# Redesigning a nanobody against a RelE/ParE family toxin

Our target was a RelE/ParE family toxin from a type II toxin-antitoxin system.

The target's sequence: MVNSRIVKVKRQFDEQGREIVAYIRQKSEQNSQKFIYEVDKVTDQIKQTPKAFPQELNLPSKYNWYRFAIVMKSWKIVFKVTDKYLVFLSIVYAGRHPREVVKLRTSDYS

The starting nanobody, numbered sequentially along its chain: QVQLVESGGGSAQPGGSLRLSCAVSGSIFSNGSLGWFRQAPGKQRELVARISSDGSTINYADSVKGRFTISRDNGWNTVYLQSNSLKPEDSAVYYCNVRVRSAALGIDVNYWGQGTQVTVSS

A model of the two together, with the target as the first chain:
Amino acid sequence: MVNSRIVKVKRQFDEQGREIVAYIRQKSEQNSQKFIYEVDKVTDQIKQTPKAFPQELNLPSKYNWYRFAIVMKSWKIVFKVTDKYLVFLSIVYAGRHPREVVKLRTSDYS
Amino acid sequence: QVQLVESGGGSAQPGGSLRLSCAVSGSIFSNGSLGWFRQAPGKQRELVARISSDGSTINYADSVKGRFTISRDNGWNTVYLQSNSLKPEDSAVYYCNVRVRSAALGIDVNYWGQGTQVTVSS
Repeated sequence: MVNSRIVKVKRQFDEQGREIVAYIRQKSEQNSQKFIYEVDKVTDQIKQTPKAFPQELNLPSKYNWYRFAIVMKSWKIVFKVTDKYLVFLSIVYAGRHPREVVKLRTSDYS
Repeated sequence: QVQLVESGGGSAQPGGSLRLSCAVSGSIFSNGSLGWFRQAPGKQRELVARISSDGSTINYADSVKGRFTISRDNGWNTVYLQSNSLKPEDSAVYYCNVRVRSAALGIDVNYWGQGTQVTVSS
């Protein structure tokens, strides 16, 4: 399946991913490399079939724009998919409070 | 799983040749910058040669220019180091390296093989 959408990566996503890498690396270089590999794998899967991923219930929208993926059972990637764009919004610990997820709609417009 | 397996090491006479090979897991080969490093006893590991992921950029250590050639075979997910005109100072353990830049995070990740010994008699 050919991905025709323009892929955007928010600065927050990059910063959060690097923070997670640094956190993991303090405990295990090997696990940090595995995390990086798994994030690349999941983001590639998202690029291929973004609408196969579940809707983010804390970001309801009329056209089901906001969706998420889980990495290594612990980390949550939140992204937006429209006809034209695929936007990677954040990657955080999956147990994060819903109020923090709701803020993604505001930063999406920035 | 990521695996790098070196082969082709061994003994050579001065002026001889060896061809080193490194088979790389397909998941990282096509996106990786491929390299050969070496480490002699009592010395730090040093770059010998590197070839970019698309093959367009090749770099050699000054000590091996004109004698060593790095190449990649994308059909067999293998990187080679053709080592000609060998000298005793080329004796070292040679390590295969794949450096992949994470597409999602923009971070370089290095994968290393276990190494293969090259010994050039004095």

All structures and outcomes here were model predictions, and experiments might tell a different story.

## 1. Isoleucine in place of Val109

We began in the binder's CDR3 loop, where Val109 rested against the target's Gln33 and Ile36. With isoleucine installed, the nanobody was predicted to be an equivalent binder. The extra carbon found no new partners, and the starting design remained the running best.

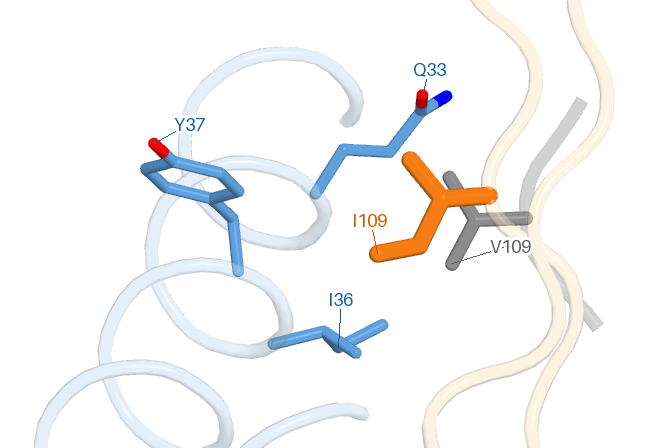
Isoleucine (orange) in place of Val109 (gray), with target Gln33, Ile36 and Tyr37 in blue. Here and below, any dashes link polar atoms that lie close in one sampled model; the description keeps to bonds found in a majority of the models.

## 2. Glutamate in place of Leu105

Leu105 lay against the target's Gly17 and Val39, with a backbone hydrogen bond to Arg18. If glutamate went here, the prediction ran, binding would be severely compromised. No reliable pose emerged, plausibly because burying a charge in a greasy site is costly.

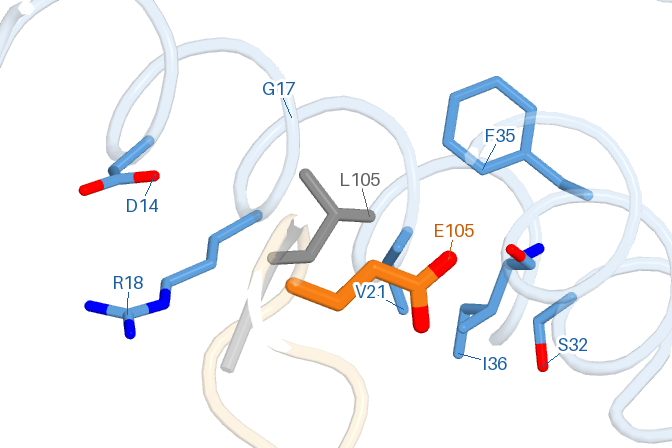
Glutamate in place of Leu105, overlaid on the earlier pose near target Gly17, Arg18 and Val21.

## 3. Tyrosine in place of Leu105, threonine in place of Ile107

This design changed that same leucine along with Ile107, which touched the target's Arg18 and Val21. The pair greatly weakened predicted affinity and left the pose uncertain. An oversized ring or lost hydrophobic contact could each have been responsible.

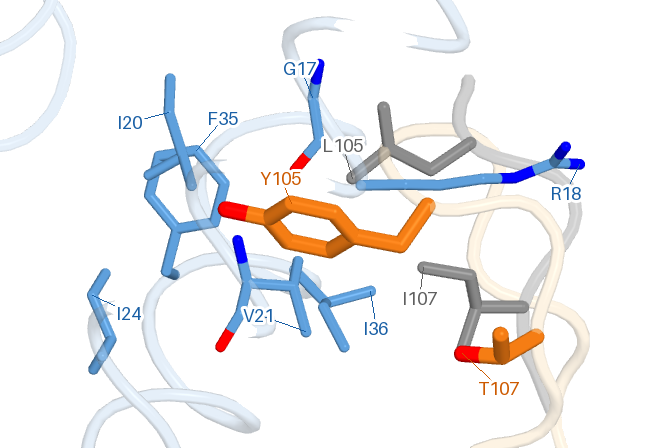
Tyrosine and threonine in place of Leu105 and Ile107, overlaid on the earlier pose near target Gly17, Arg18 and Val21.

## 4. Tyrosine in place of Asn31, alanine in place of Gly32

Over in CDR1, neither Asn31 nor Gly32 had a lasting hold on the target. With tyrosine and alanine installed, the model gave us a far superior binder, our new running best.

Tyr31 settled against the target's Lys34 and Tyr37, and the pose shifted. Binder Ile28 and Val100 reached target Gln33 and Ile36 respectively, while Ser102 and Ala104 gave up hydrogen bonds to target Asp40. Ala32 found no steady partner, so the ring looked the likelier cause, though this design alone could not separate them.

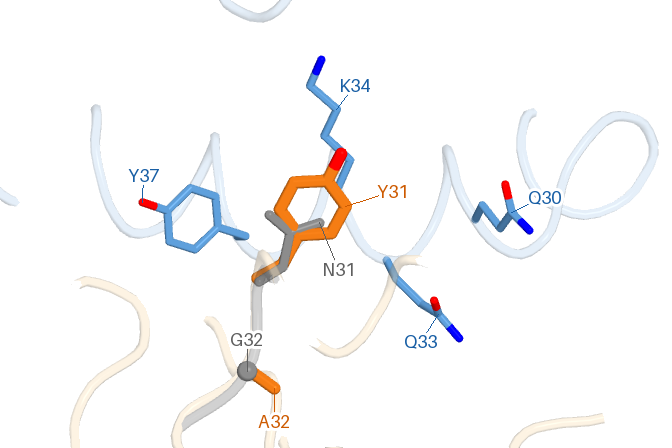
Tyrosine and alanine in place of Asn31 and Gly32 near target Lys34 and Tyr37, with the old binder overlaid on the new pose.

## 5. Lysine in place of Ser102

Ser102 now sat against the target's Asp40. If it became lysine, binding would probably be badly compromised. The model could not place this binder with confidence. You might have expected a salt bridge, but perhaps the long side chain had no room.

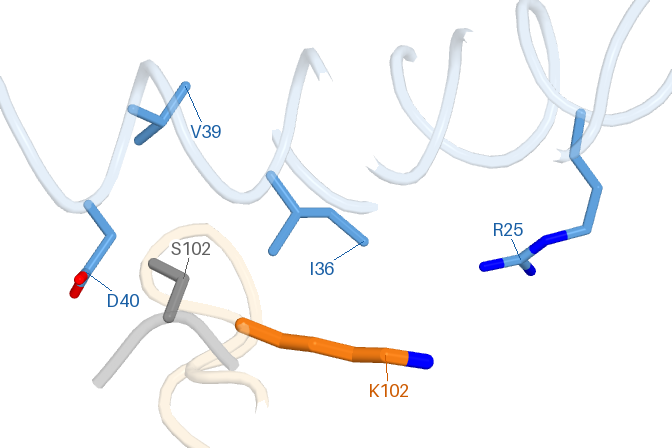
Lysine in place of Ser102, with target Ile36, Val39 and Asp40.

## 6. Threonine in place of Leu105

In the running best, Leu105 touched target Phe13 as well as Gly17 and Val39. Threonine sharply weakened computed affinity, with no dependable pose. Being shorter and more polar, it probably could not fill the leucine's site.

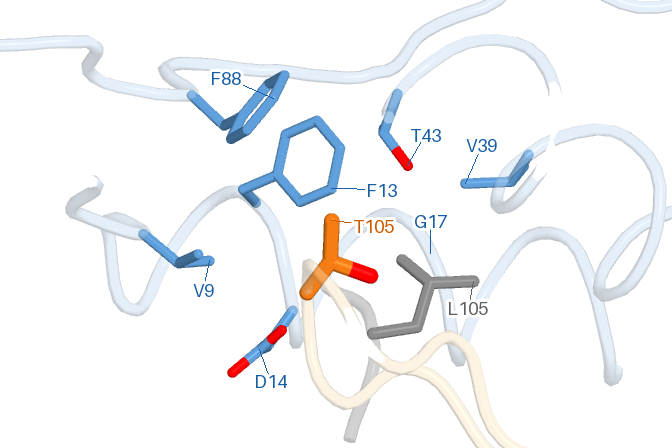
Threonine in place of Leu105, with target Phe13, Gly17 and Val39.

## 7. Serine in place of Val100, glutamine in place of Leu105

Here the leucine changed together with Val100, which leaned on the target's Ile36 and Tyr37. With both replacements installed, the design was modelled as a far inferior binder with no settled pose. Lost hydrophobic packing seemed likely, though we could not divide the blame.

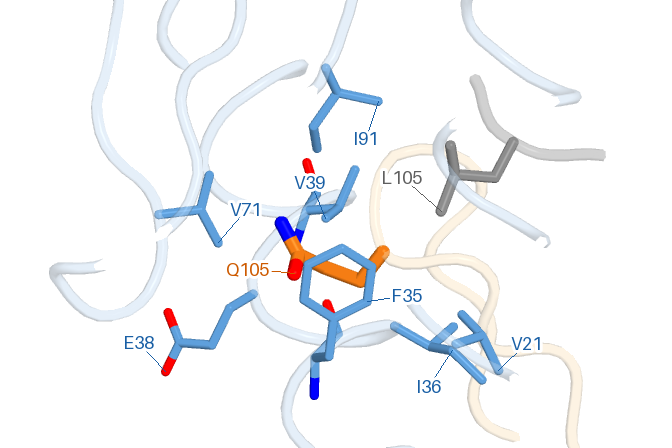
Glutamine in place of Leu105, overlaid on the earlier pose near target Val21, Phe35 and Val39.

## 8. Serine in place of Tyr31

Tyr31, you'll recall, lay against target Lys34 and Tyr37. If it were cut down to serine, binding was expected to suffer. Serine held neither partner, and the binder shifted back to its earlier hydrogen bonds with target Asp40, suggesting that the ring had anchored the newer pose.

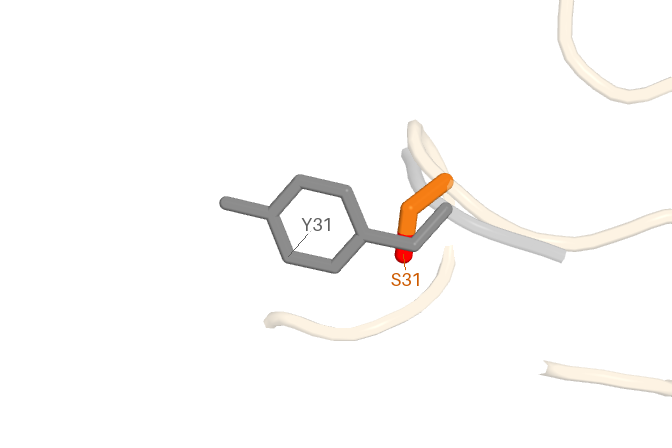
Serine in place of Tyr31, with the old binder overlaid on the new pose.

## 9. Isoleucine in place of Leu105

What about leucine's isomer, in that site beside target Phe13, Gly17 and Val39? Isoleucine left predicted affinity about as it was. It kept the leucine's contacts, presumably by matching its size and greasiness, although binder Ala103 lost a backbone hydrogen bond to target Asp40. Leucine stayed.

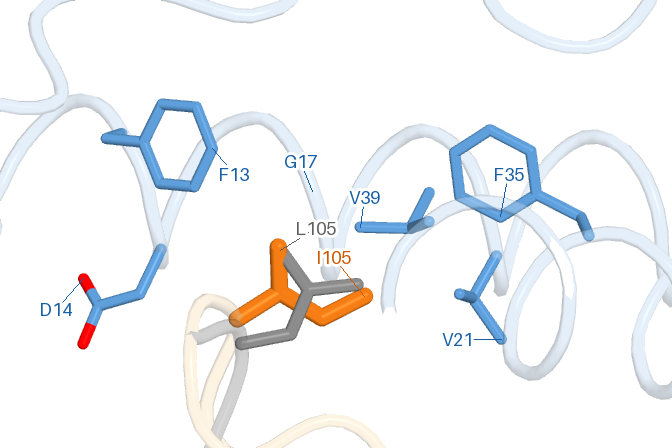
Isoleucine in place of Leu105, with target Phe13, Gly17 and Val39.

## 10. Phenylalanine in place of Tyr31, glutamate in place of Val100

Tyr31 and Val100 shared the target's Tyr37, and also touched its Lys34 and Ile36 respectively. With phenylalanine and glutamate installed, the predicted binder was far inferior.

Yet Phe31 kept the ring's contacts and added target Gln30, while Glu100 kept Ile36 and formed a salt bridge with target Arg25. The contacts did not explain this result. Stripping water from the glutamate was one possible cost, and losing the tyrosine's hydroxyl another.

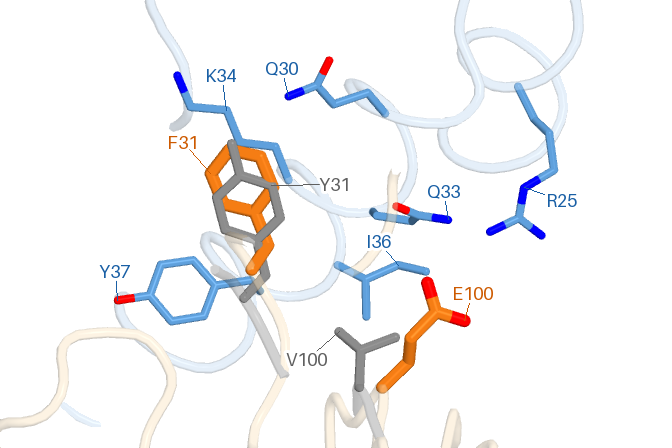
Phenylalanine and glutamate in place of Tyr31 and Val100, with target Arg25, Lys34, Ile36 and Tyr37.

## 11. Glutamine in place of Val100, valine in place of Ser102

Val100 met target Ile36 and Tyr37, and Ser102 met Asp40. If both replacements were made, binding would probably be little changed. Both new side chains touched Ile36, and binder Gln100, Ser27 and Ile28 gained hydrogen bonds to target Gln33. Losses by binder Ala103 and Ala104, at target Asp40 and Thr43, may have cancelled the gain. Neither replacement was kept.

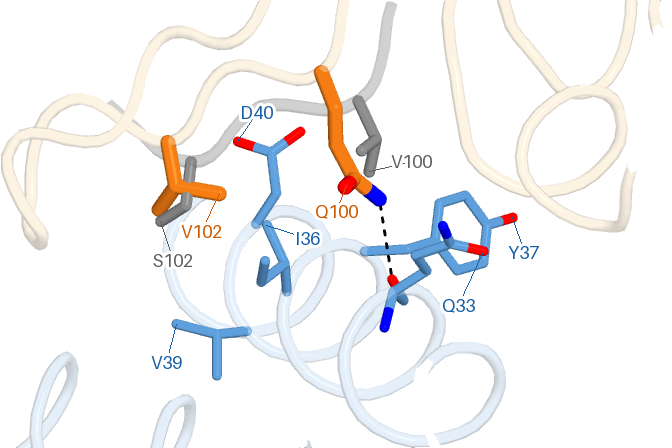
Glutamine and valine in place of Val100 and Ser102, with target Gln33, Ile36 and Asp40.

## 12. Glutamine in place of Ser27

In CDR1, Ser27 only grazed the target's Gln30. Glutamine left modelled affinity essentially as it was and was not retained. It did hydrogen-bond and pack with Gln30, but such a bond may do little more than replace one to water.

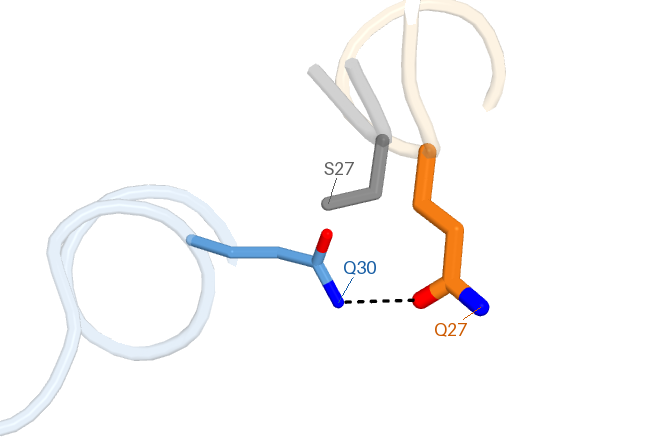
Glutamine in place of Ser27, with target Gln30.

## 13. Valine in place of Ser102, leucine in place of Tyr111

In CDR3, Ser102 touched target Asp40, while Tyr111 merely brushed Glu29 and Gln33. With valine and leucine installed, the computed binder proved far inferior, and its pose was unresolved. Valine had been tolerated in design 11, which cast suspicion on losing Tyr111, but neither replacement was tried alone.

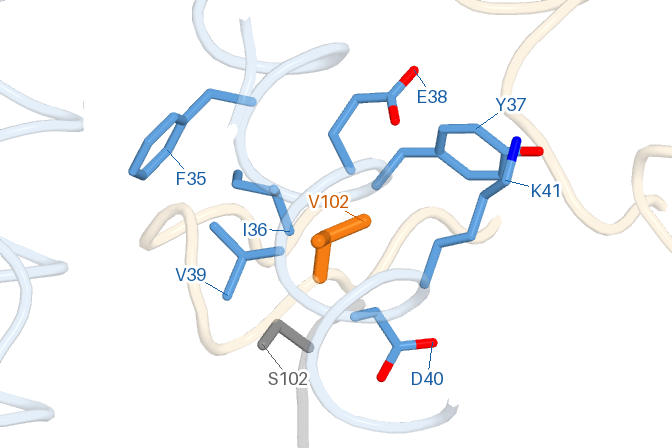
Valine in place of Ser102, overlaid on the earlier pose near target Ile36, Val39 and Asp40.

## 14. Lysine in place of Gly106

Gly106, also in CDR3, had no consistent target partner. If lysine went here, binding would probably be improved. The new side chain lay along the target's Asp14 and formed a salt bridge, apparently adding a charge pair at no cost to existing contacts. This became the running best.

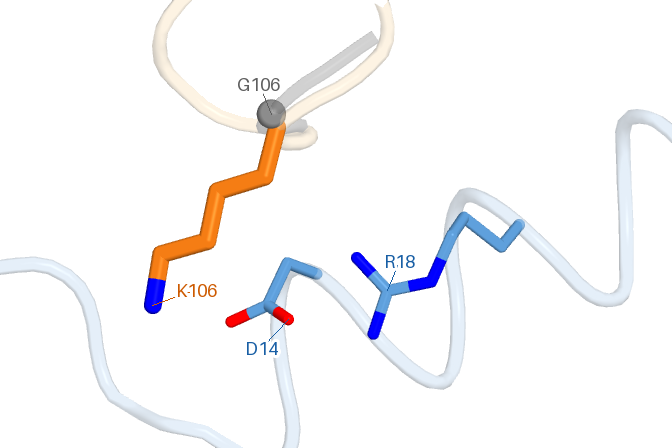
Lysine in place of Gly106, with target Asp14 and Arg18.

## 15. Threonine in place of Tyr31

We returned to Tyr31, still against target Lys34 and Tyr37. Threonine greatly weakened predicted affinity. It made no steady contact, the pose moved, and binder Val100 came off target Ile36. Like serine, it seemed too short to stand in for the ring.

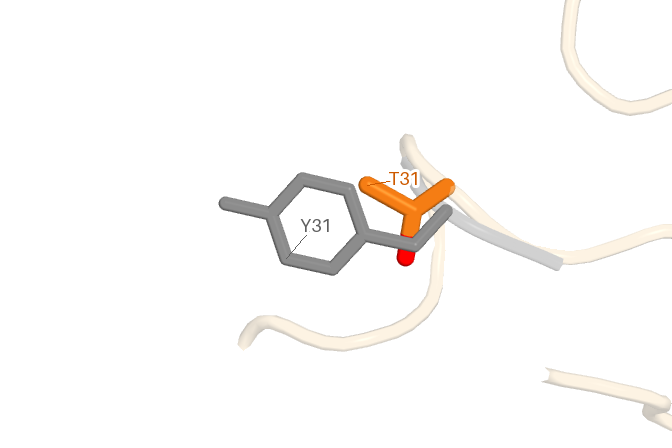
Threonine in place of Tyr31, with the old binder overlaid on the new pose.

## 16. Lysine in place of Ser53

In CDR2, Ser53 just skimmed the target's Tyr37. With lysine installed, the nanobody was predicted to be an inferior binder. Lysine actually packed against Tyr37, so the contacts offered no clear explanation; a charge without a partner may have been the cost.

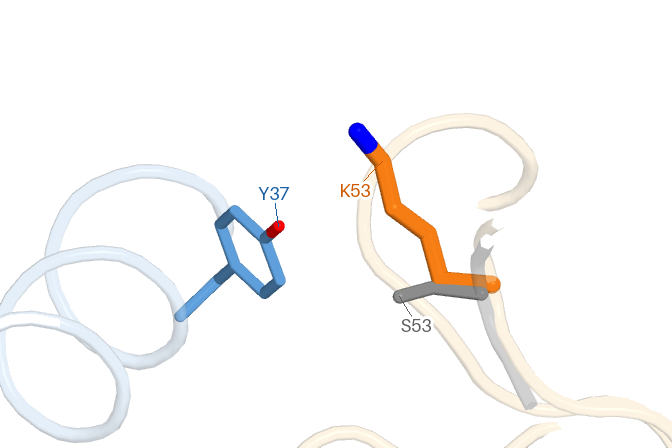
Lysine in place of Ser53, with target Tyr37.

## 17. Leucine in place of Val100

By now, Val100 rested on the target's Ile36. If it grew to leucine, binding was expected to improve. Leucine covered both Ile36 and Gln33, and binder Ser27 and Ile28 gained hydrogen bonds to that glutamine. The fuller fit apparently outweighed losing Ser102's packing with target Asp40 and Tyr111's hydrogen bond to Gln33. We had a new running best.

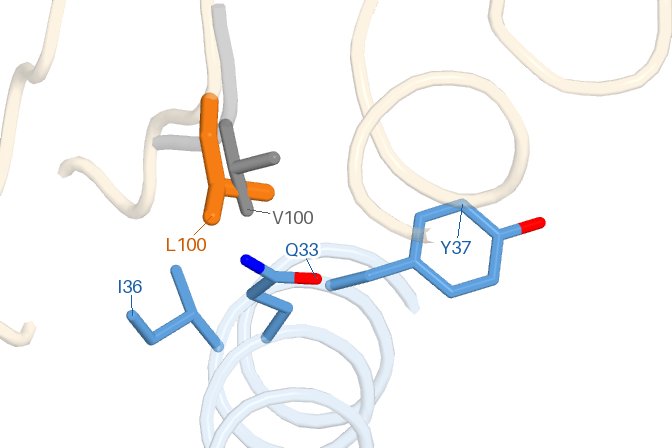
Leucine in place of Val100, with target Gln33, Ile36 and Tyr37.

## 18. Arginine in place of Ser102

Ser102 was left in light contact with target Ile36, Val39 and Asp40. Arginine drastically weakened computed affinity and gave no trustworthy pose. As with lysine, bulk probably counted for more than the nearby opposite charge.

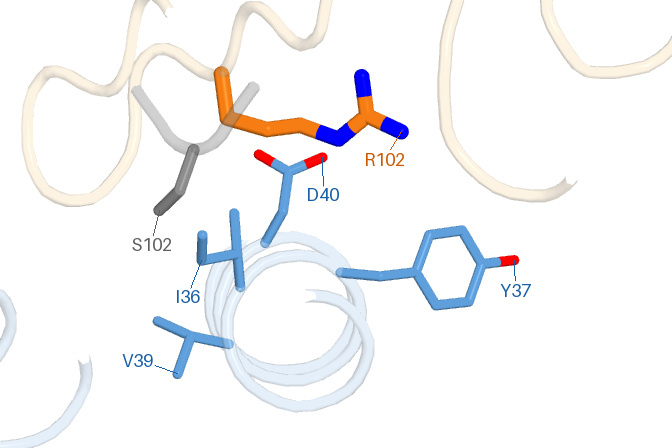
Arginine in place of Ser102, with target Ile36, Val39 and Asp40.

## 19. Asparagine in place of Tyr31

Tyr31 now spanned target Gln33, Lys34 and Tyr37. With the original asparagine reinstalled, the modelled binder was far inferior. Those contacts vanished, the pose shifted, and CDR1 lost its hydrogen bonds to Gln33. Since Ala32 was still present, this supported tyrosine as the main source of the gain in design 4.

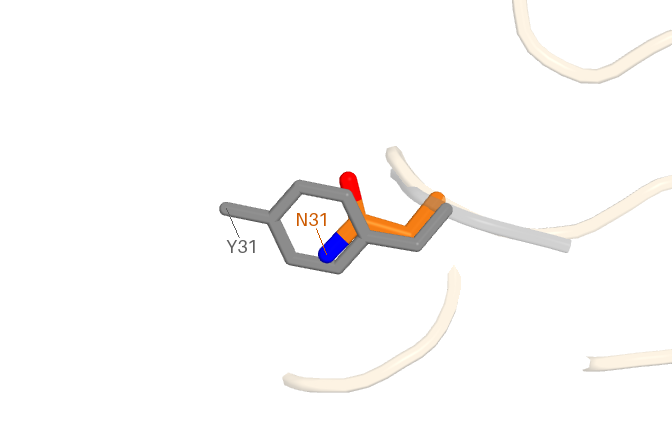
Asparagine in place of Tyr31, with the old binder overlaid on the new pose.

## What this target wants from a binder

The overall best was design 17, which carried Tyr31, Ala32, Leu100 and Lys106 and was predicted to bind far better than the start, with a confidently modelled interface.

Its sequence: QVQLVESGGGSAQPGGSLRLSCAVSGSIFSYASLGWFRQAPGKQRELVARISSDGSTINYADSVKGRFTISRDNGWNTVYLQSNSLKPEDSAVYYCNVRLRSAALKIDVNYWGQGTQVTVSS

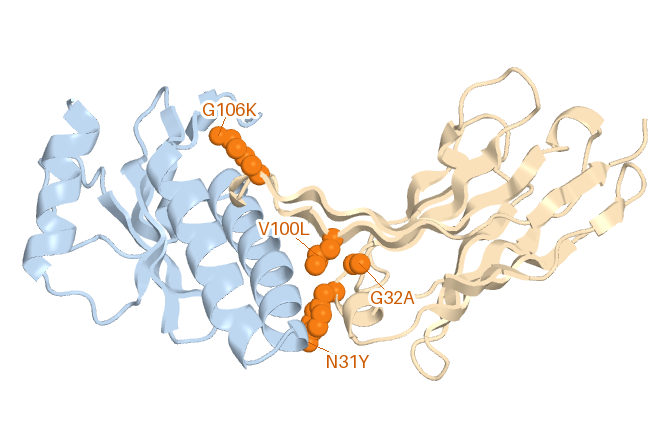
The whole final complex, with the target pale blue, the binder pale orange and the changed side chains as orange spheres.

So what did the predictions favor on this helical surface? In CDR1, they favored tyrosine at 31 against target Gln33, Lys34 and Tyr37, with binder Ser27 and Ile28 hydrogen-bonding to Gln33. In CDR3, they favored leucine or isoleucine at 105 against target Phe13, Gly17 and Val39, flanked by packing from binder Ala104 and Ile107. They also rewarded leucine at 100 over target Gln33 and Ile36, and lysine at 106 opposite target Asp14.

They argued against small polar residues at binder position 31, polar or charged ones at 105, long positive ones at 102, and lysine at 53. And they suggested caution about trading away Tyr111, or trusting a new hydrogen bond or salt bridge to help by itself.